Scientist: The target is a tail assembly chaperone from Caudoviricetes, the tailed phages, and the sequence may be only one domain of it. The binder is a nanobody.
Target: MKITKVSALSGKTNEMDLDITEDRLLAWQNAADDDPNRFVQHAFPDLTDDEREFLITGVTQEEWDATFPPEEEDMDEADWVGR
Starting binder: QVQLQESGGGLVQAGGSLKLSCTASGLTDSIRAMGWFRQIARKKREFVASIRILAGTTNYLDSVKGRFIISRDDAKNTLYLQMNSLKPEDTAVYYCAALSLIPGTVPPEPFNYWGQGTQVTVSS

Predicted complex (target, then binder):
């Protein structure tokens, strides 16, 4: 199914076509706090780690590759002026 | 919120080894990646190594590849940096960093939580 999420890293709307059913997705989202299937690896053992990461955060492999390794200038001390 | 506590820094001879530790506490389920950076005198803070929490994918600064090993103990929420074959050029303050991602909130920097730093000094 086609899954659309806003990336927690970039704020962009990302889309991924995942080989899962809506019923499996809803079951994972509604899993109780003591249910082992609340963990994405247990709920979707057939997905890749990048696909599972997308389900959690909406971040794509392309966004990960662009972020790591970070550029030196991006890692300068935070500027408090923008608070 | 995430808190990071570093330890393991110190003085070591060139060619020696040190192992740095960083323990995470607080909202640790939100951590999607962790890393090590270093501040060498009169230079910008430099990326050293990172690890993705779910995928386990690692990245290294080219000058430390084969000498430094990043790893994590999930049960202890602890990040490690094993530093081998240390050179005087590795002398720096080493910082633990975390990328915490919460849906609906975009961090202003790729790494949004930082430890206090631990001094590593490599004598010739």
């Amino acid at each position: 199914m086609k899954i659309t999420k806003v990336s927690a890293l970039s704020g962009k709307t990302n889309e991924m076509d995942l080989d899962i059913t809506e019923d499996r997705l809803l079951a994972w989202q509604n899993a109780a706090d003591d249910d082992p299937n609340r963990f994405v690896q247990h709920a979707f053992p057939d997905l890749t780690d990048d696909e599972r990461e997308f389900l959690i955060t909406g971040v794509t492999q392309e966004e990960w590759d662009a972020t790591f390794p970070p550029e030196e200038e991006d890692m300068d001390e935070a500027d408090w002026v923008g608070r | 919120q995430v808190q990071l506590q570093e330890s393991g820094g110190g003085l070591v001879q060139a060619g020696g080894s040190l192992k740095l530790s960083c323990t995470a506490s607080g909202l640790t389920d939100s951590i999607r990646a962790m890393g090590w950076f270093r501040q060498i005198a009169r230079k910008k803070r430099e990326f050293v190594a990172s690890i993705r929490i779910l995928a386990g994918t690692t990245n290294y600064l080219d000058s430390v590849k084969g000498r430094f090993i990043i790893s994590r103990d999930d049960a202890k929420n602890t990040l490690y940096l094993q530093m081998n074959s240390l050179k005087p050029e590795d002398t720096a303050v080493y910082y633990c960093a975390a990328l915490s991602l919460i849906p609906g909130t975009v961090p202003p920097e790729p790494f949004n939580y930082w430890g206090q730093g631990t001094q590593v000094t490599v004598s010739s």
What does the site look like?

Colleague: It mixes greasy and acidic surface. Target residues L9, W64, F68, P69 and M75 offer hydrophobic area, while D50, E53, E72 and D76 bring negative charge. In the starting binder, R32 in CDR1 forms a salt bridge with the target's E53, and R52 in CDR2 forms one with D50. L99 and L101 in CDR3 cover W64, F68, L9 and neighbours. Numbers simply count along each chain, so they won't match antibody schemes. Every structure and every verdict here is computed; nobody has measured this binding.

Scientist: Then the starting binder is the first parent. Round one pairs P108S with P110L, both in CDR3. True or false: the binder no longer binds as well as the parent.

Colleague: False; it is predicted to bind better, so both changes carry forward. Neither P108 nor S108 has a steady target contact. P110 touches T67, whereas L110 also reaches F68 and P70. Elsewhere, K44 gains contact with E72 and L54 with V40, though F37 loses P70 and M75. Leucine's larger greasy side chain probably suits this surface, but the two changes aren't separated.

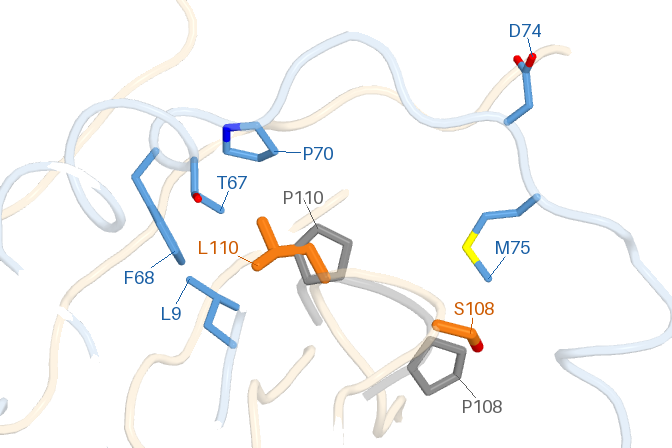
P108S and P110L beside target residues T67, F68, P70 and M75, with old side chains gray, new ones orange and target residues blue. Throughout, dashed lines are the polar contacts of just the one model drawn; only those that persist from model to model count as bonds in the text.

Scientist: Next, on that new parent, A33R in CDR1 with E109G in CDR3. Would binding suffer?

Colleague: Yes, binding is expected to suffer, so the parent stays. A33 sat against W64 and F68, and E109 had no steady contact. With both changes, the model no longer places the binder dependably, so there are no new contacts to read. They can't tell us which change is responsible, or why.

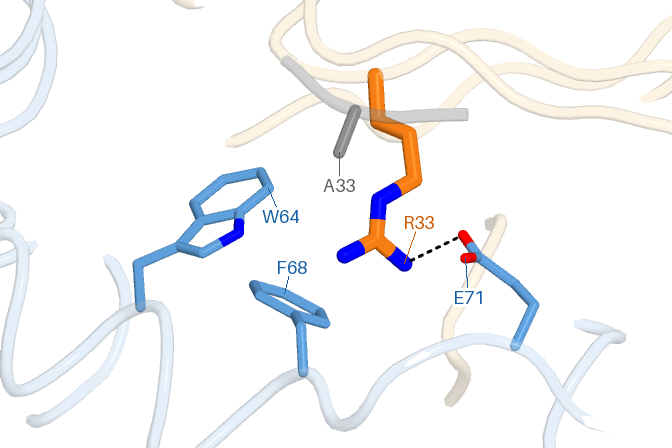
A33R beside target residues W64, F68 and E71.

Scientist: Now three CDR3 changes: L99V, L101V and T105I. Does this variant hold the target more tightly?

Colleague: Seemingly not; its predicted grip loosens badly, and the parent stands. L99 had covered W64 and F68, and L101 had covered A8, L9 and T57, while T105 only grazed A8. No reliable docking emerges for the variant. Valine is smaller than leucine, so the greasy patch may be less well filled, though the three changes are tangled together.

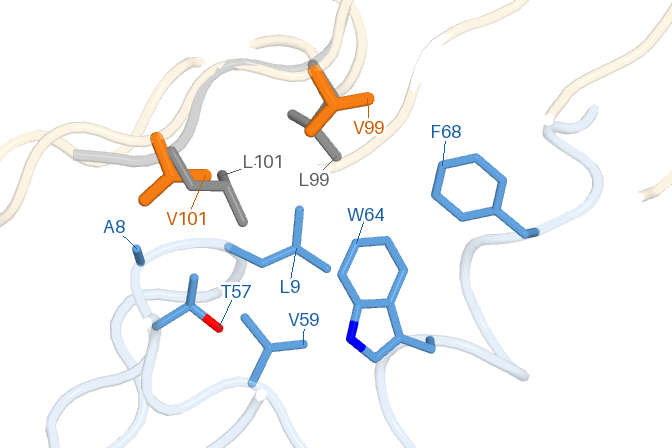
L99V and L101V, laid onto the earlier design's pose, near target residues L9, T57, W64 and F68.

Scientist: What about R32M in CDR1 with L99K in CDR3? Is that predicted to bind more strongly?

Colleague: No, it appears to bind far more weakly, and the parent is unchanged. R32 had its salt bridge with E53 and lay against I56, T57 and W64; L99 covered W64 and F68. Methionine can't replace that positive charge, and lysine puts a charge where a greasy side chain had been. Either could plausibly hurt, but the variant's position on the target is too uncertain to say which does.

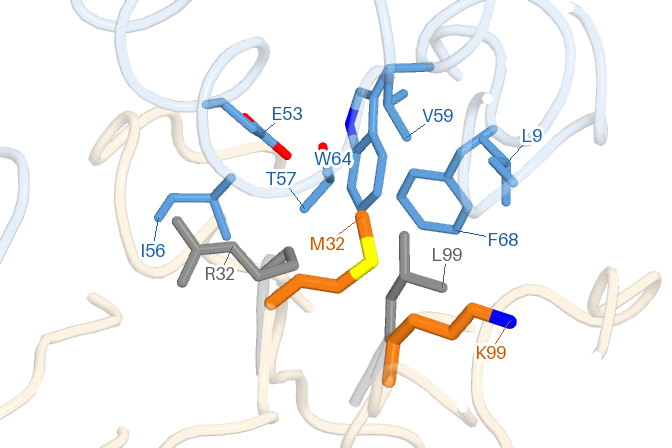
R32M and L99K beside target residues E53, I56, W64 and F68.

Scientist: A33R returns, this time with A55Y in CDR2. True or false: it no longer binds as well as the parent.

Colleague: False; it is predicted to bind far better, and both changes carry forward. A33 had touched W64 and F68. R33 keeps W64 and adds a salt bridge with E71. A55 only brushed D49, but Y55 rests on D49, D50 and E53 and hydrogen-bonds to D50. The binder also shifts on the target: F37 now meets W80, while K44 loses E72 and S50 loses F68. Arginine's opposite charge to E71 and tyrosine's larger, polar ring offer a likely reason, but the gain belongs to the pair.

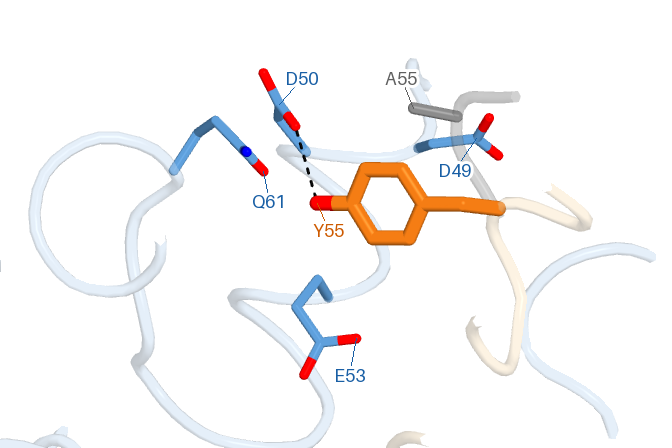
A55Y beside target residues D49, D50 and E53.

Scientist: From this new parent, two CDR3 changes: I102L and E109G. Would binding suffer?

Colleague: No, it is predicted to hold steady. That isn't an improvement, so the parent remains. Residue 102 grazes A8 as either isoleucine or leucine. E109 lightly touched F68, D79 and G82; G109 keeps those and also brushes W80 and V81. F111 gains a backbone-to-backbone hydrogen bond with W80. Losing a negative charge near D79 might help a little, but no net benefit shows.

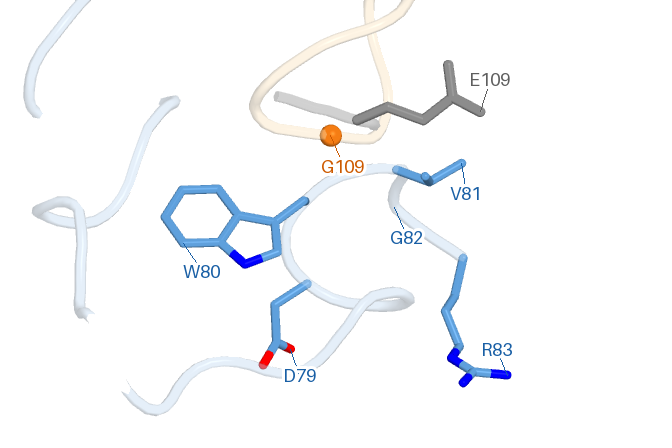
E109G beside target residues D79, W80, V81 and G82.

Scientist: Next come R33A, which restores the original alanine in CDR1, and R52I in CDR2. Does the variant hold on more tightly?

Colleague: Seemingly not; its grip is predicted to weaken greatly, and the parent stays. R33 had W64 and the salt bridge with E71. R52 lay against W64 and hydrogen-bonded to Q61. Neither alanine nor isoleucine can supply a side-chain charge or hydrogen bond, which probably matters here. The variant has no trustworthy placement, so the two losses can't be weighed separately.

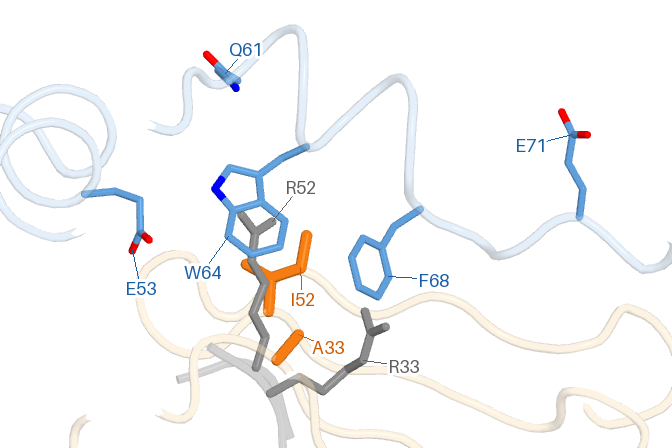
R33A and R52I beside target residues Q61, W64 and E71.

Scientist: Now R33L in CDR1, Y55A in CDR2 and S108P in CDR3. Is this predicted to bind more strongly?

Colleague: No, it appears far weaker, so nothing carries forward. R33 loses its charge and Y55 its ring, which had covered D49, D50 and E53 and bonded to D50. S108 had no steady contact to lose. The model can't settle on how this version docks. Loss of polar partners for the acidic residues is a reasonable suspicion, but three changes came together.

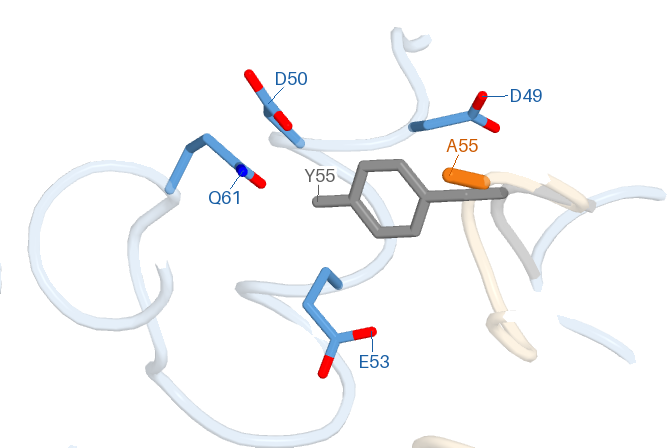
Y55A, laid onto the earlier design's pose, near target residues D49, D50 and E53.

Scientist: Three more in CDR3: S100A, E109G and F111Y. True or false: the binder no longer binds as well as the parent.

Colleague: False; it is predicted to bind better, and all three carry forward. Residue 100 has no steady contact before or after. G109 again swaps a charged side chain for light touches along F68 and D79 to G82. F111 lay against W80; Y111 instead contacts E71 and hydrogen-bonds to it, while its backbone bonds with that of W80. Nearby, R45 gains a salt bridge with E77, though P107 lets go of L9 and F68. Tyrosine's hydroxyl, absent from phenylalanine, may help beside E71, but the credit is shared.

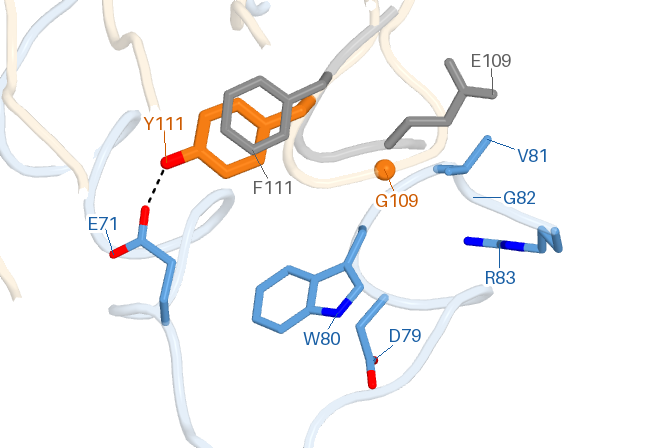
E109G and F111Y beside target residues E71, D79, W80 and V81.

Scientist: On that parent, L54F in CDR2 with G109A and L110I in CDR3. Would binding suffer?

Colleague: Yes, and severely, by the prediction; the parent stays. F54 keeps V40 and Q41 and gains I56, but leaves R52 and E53. A109 settles on V81. L110 had covered F68, P69, M75 and W80, with backbone hydrogen bonds to D79 and W80. I110 keeps M75, gains contact with D79, and retains only the D79 bond. Isoleucine is as greasy as leucine, so its different shape may be what fits poorly, though the other changes could contribute.

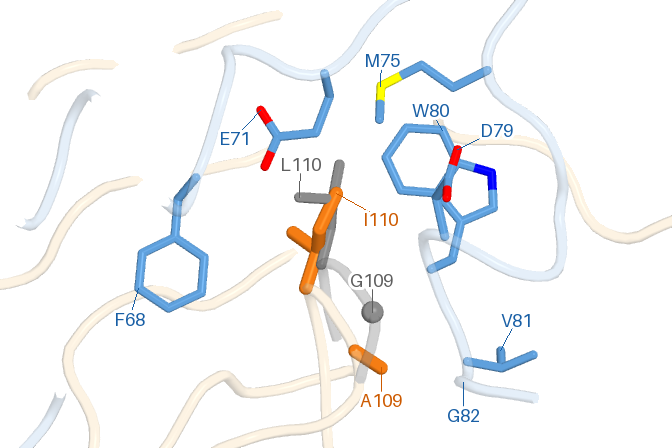
G109A and L110I beside target residues F68, M75, D79, W80 and V81.

Scientist: L110I comes back with S108V, both in CDR3. Does this one hold more tightly?

Colleague: Seemingly not; its predicted grip loosens, and the parent is kept. V108 touches G82 just as S108 did. I110 keeps P69, M75 and both backbone bonds but loses F68 and W80, and L101 also lets go of F68. Less cover over those aromatic residues is a likely reason, though S108V isn't cleared of blame.

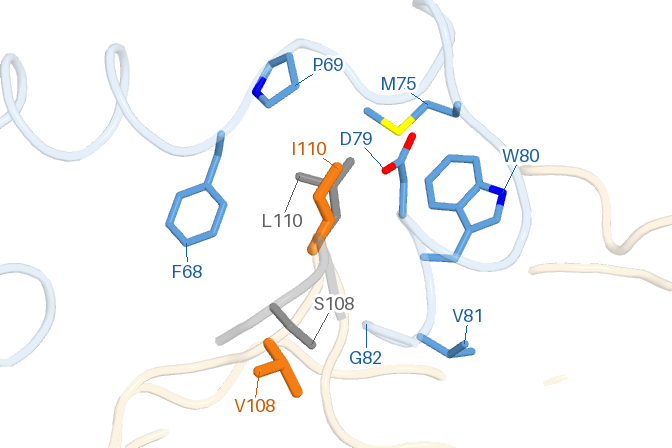
S108V and L110I beside target residues F68, P69, M75, W80 and G82.

Scientist: Next, Y55R in CDR2 with L101F in CDR3. Is it predicted to bind more strongly?

Colleague: No, it appears to bind far more weakly, and the parent holds. Y55 had D49, D50 and E53 around it; L101 had A8, L9 and F68. Arginine's charge looks suited to those acids, yet the pair fails, with no dependable fit to the target. Phenylalanine may be too bulky for leucine's place, but the contacts can't show that.

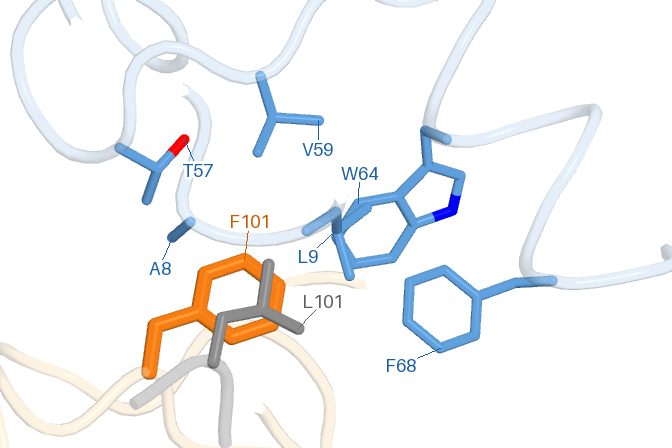
L101F beside target residues A8, L9, W64 and F68.

Scientist: Two CDR3 changes now, L101I and Y111N. True or false: it no longer binds as well as the parent.

Colleague: True; it is predicted to bind far less well, so the parent stays. I101 keeps A8 and picks up W64 but drops L9 and F68. N111 has no steady contact, where Y111 had E71 and the backbone of W80. The whole binder shifts, and R33 and R45 lose their salt bridges with E71 and E77. Asparagine lacks tyrosine's aromatic ring, which may matter, but the shift blurs cause and effect.

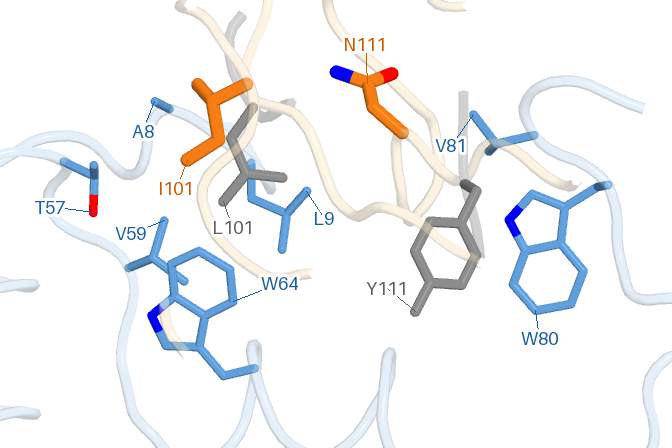
L101I and Y111N beside target residues A8, L9, W64 and W80.

Scientist: Y55S in CDR2 with S108N in CDR3: would binding suffer?

Colleague: Yes, very much so in the prediction, and the parent is retained. S55 still touches D49 but loses D50, E53 and the hydrogen bond. N108 only skims V81, G82 and R83. Next door, L54 loses V40, Q41 and R52. Serine is polar but much smaller than tyrosine, so lost reach is a likely factor; S108N may add to it.

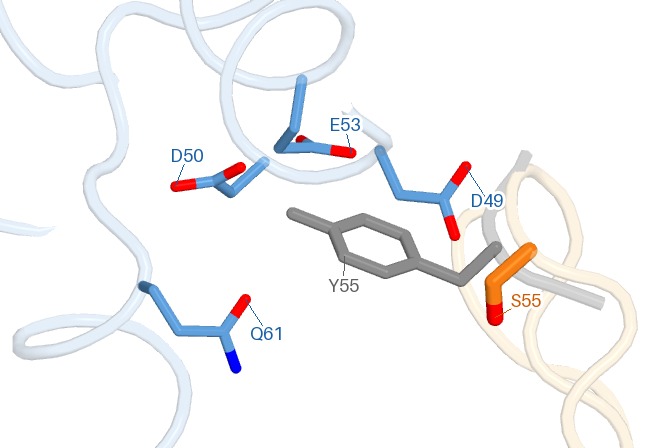
Y55S beside target residues D49, D50 and E53.

Scientist: And Y55K in CDR2 with G109M in CDR3? Does that grip more tightly?

Colleague: Seemingly not; the predicted grip is far looser, and the parent remains. Y55 gives up its ring and its bond to D50, and G109 gives up its light touches near W80 and V81. The variant can't be docked with confidence. Lysine has the right charge for the acids but no ring, which may be part of the trouble; methionine's bulk at 109 is another candidate.

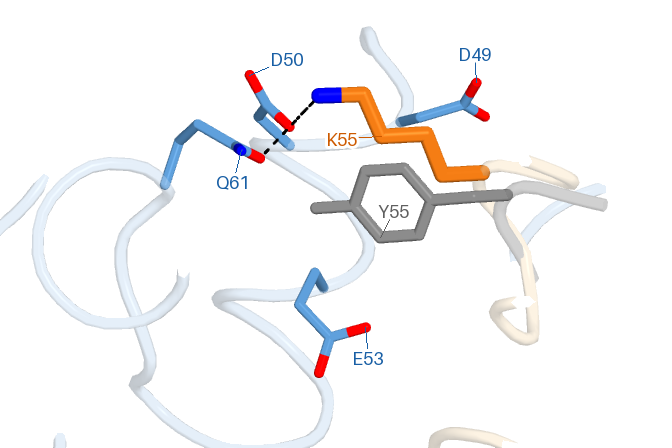
Y55K beside target residues D49, D50 and E53.

Scientist: Then L54M in CDR2 with G109F and L110P in CDR3. Is it predicted to bind more strongly?

Colleague: No, it appears weaker, so the parent stands. M54 actually keeps all of L54's neighbours, V40, Q41, R52 and E53, and adds D49. The visible losses lie elsewhere: P110 holds only W80 and loses the backbone bonds with D79 and W80, while Y111 loses its backbone bond too. F109 moves onto D79. Proline's backbone can't donate a hydrogen bond, which probably contributes, but the changes at 109 and 110 aren't separated.

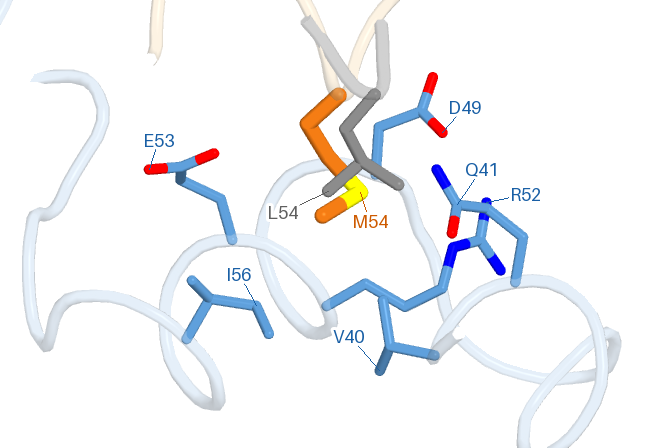
L54M beside target residues V40, Q41, D49, R52 and E53.

Scientist: Y55W in CDR2, with S108H and Y111F in CDR3. True or false: it no longer binds as well as the parent.

Colleague: True; the prediction is far weaker binding, and the parent is unchanged. W55 still covers D49, D50 and E53 but loses the hydrogen bond to D50. H108 loses G82, and F111 has no steady contact. N59 also loses its hydrogen bond to E71. Both aromatic swaps remove a tyrosine hydroxyl, a plausible shared weakness, though S108H muddies the comparison.

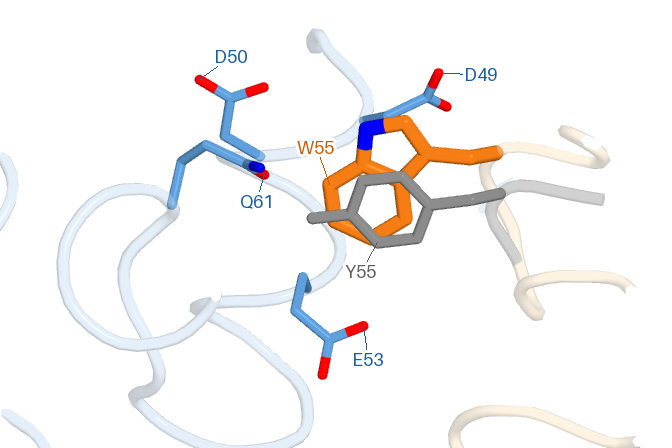
Y55W beside target residues D49, D50 and E53.

Scientist: Now two in CDR2: R52M and Y55K. Would binding suffer?

Colleague: Yes, it is predicted to suffer greatly, and the parent still stands. M52 stays against W64 but loses the hydrogen bond to Q61. K55 touches D49 and makes a salt bridge with D50, yet no longer covers D50 or E53. R33 also leaves W64, and L54 leaves Q41. So the new salt bridge doesn't rescue this pair; the lost ring and lost polar contact probably cost more.

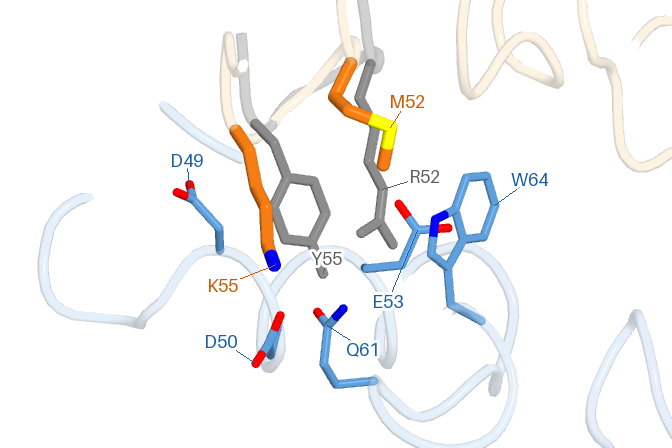
R52M and Y55K beside target residues D49, D50, E53, Q61 and W64.

Scientist: That completes the rounds. Which design is best overall?

Colleague: The one from the round with S100A, E109G and F111Y. It also carries P108S, P110L, A33R and A55Y, and is predicted to bind far better than the starting binder.
Final binder: QVQLQESGGGLVQAGGSLKLSCTASGLTDSIRRMGWFRQIARKKREFVASIRILYGTTNYLDSVKGRFIISRDDAKNTLYLQMNSLKPEDTAVYYCAALALIPGTVPSGLYNYWGQGTQVTVSS

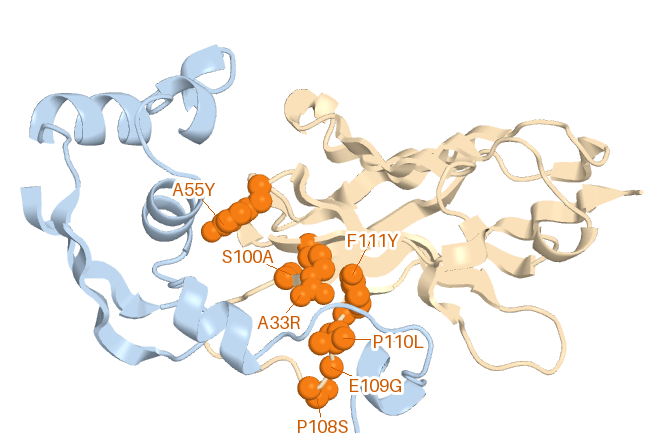
The whole final complex, with the target pale blue, the binder pale orange, and side chains that differ from the start as orange spheres.

Scientist: So what does this target want from a binder?

Colleague: The predictions favor matching its two characters at once. For the acidic side, they favor arginine at 32, 33 and 52, facing E53, E71 and Q61 respectively, with W64 shared among them. Every combination that removed one of these arginines fell far behind. Position 33 carries a caution, because A33R did poorly beside E109G before doing well beside A55Y.

Position 55 favors tyrosine, with both a ring and a hydroxyl for D49, D50 and E53. Alanine, serine, lysine, arginine and tryptophan all appeared in much weaker variants, so charge alone or a ring alone doesn't seem enough. Tyrosine also looks best at 111, beside E71 and W80.

For the greasy side, keep leucine at 99, 101 and 110, over L9, W64, F68, M75 and W80. Even close relatives such as valine or isoleucine came with losses. Leucine at 54 is also the safer choice, though L54M kept its contacts and may not be to blame.

At 108 and 109, small residues look safest: serine and glycine. Bulkier ones appeared only in weaker variants, though E109 did about as well as glycine in one comparison. Nearly all these changes came in groups, so treat each position as a strong hint, not a proven rule.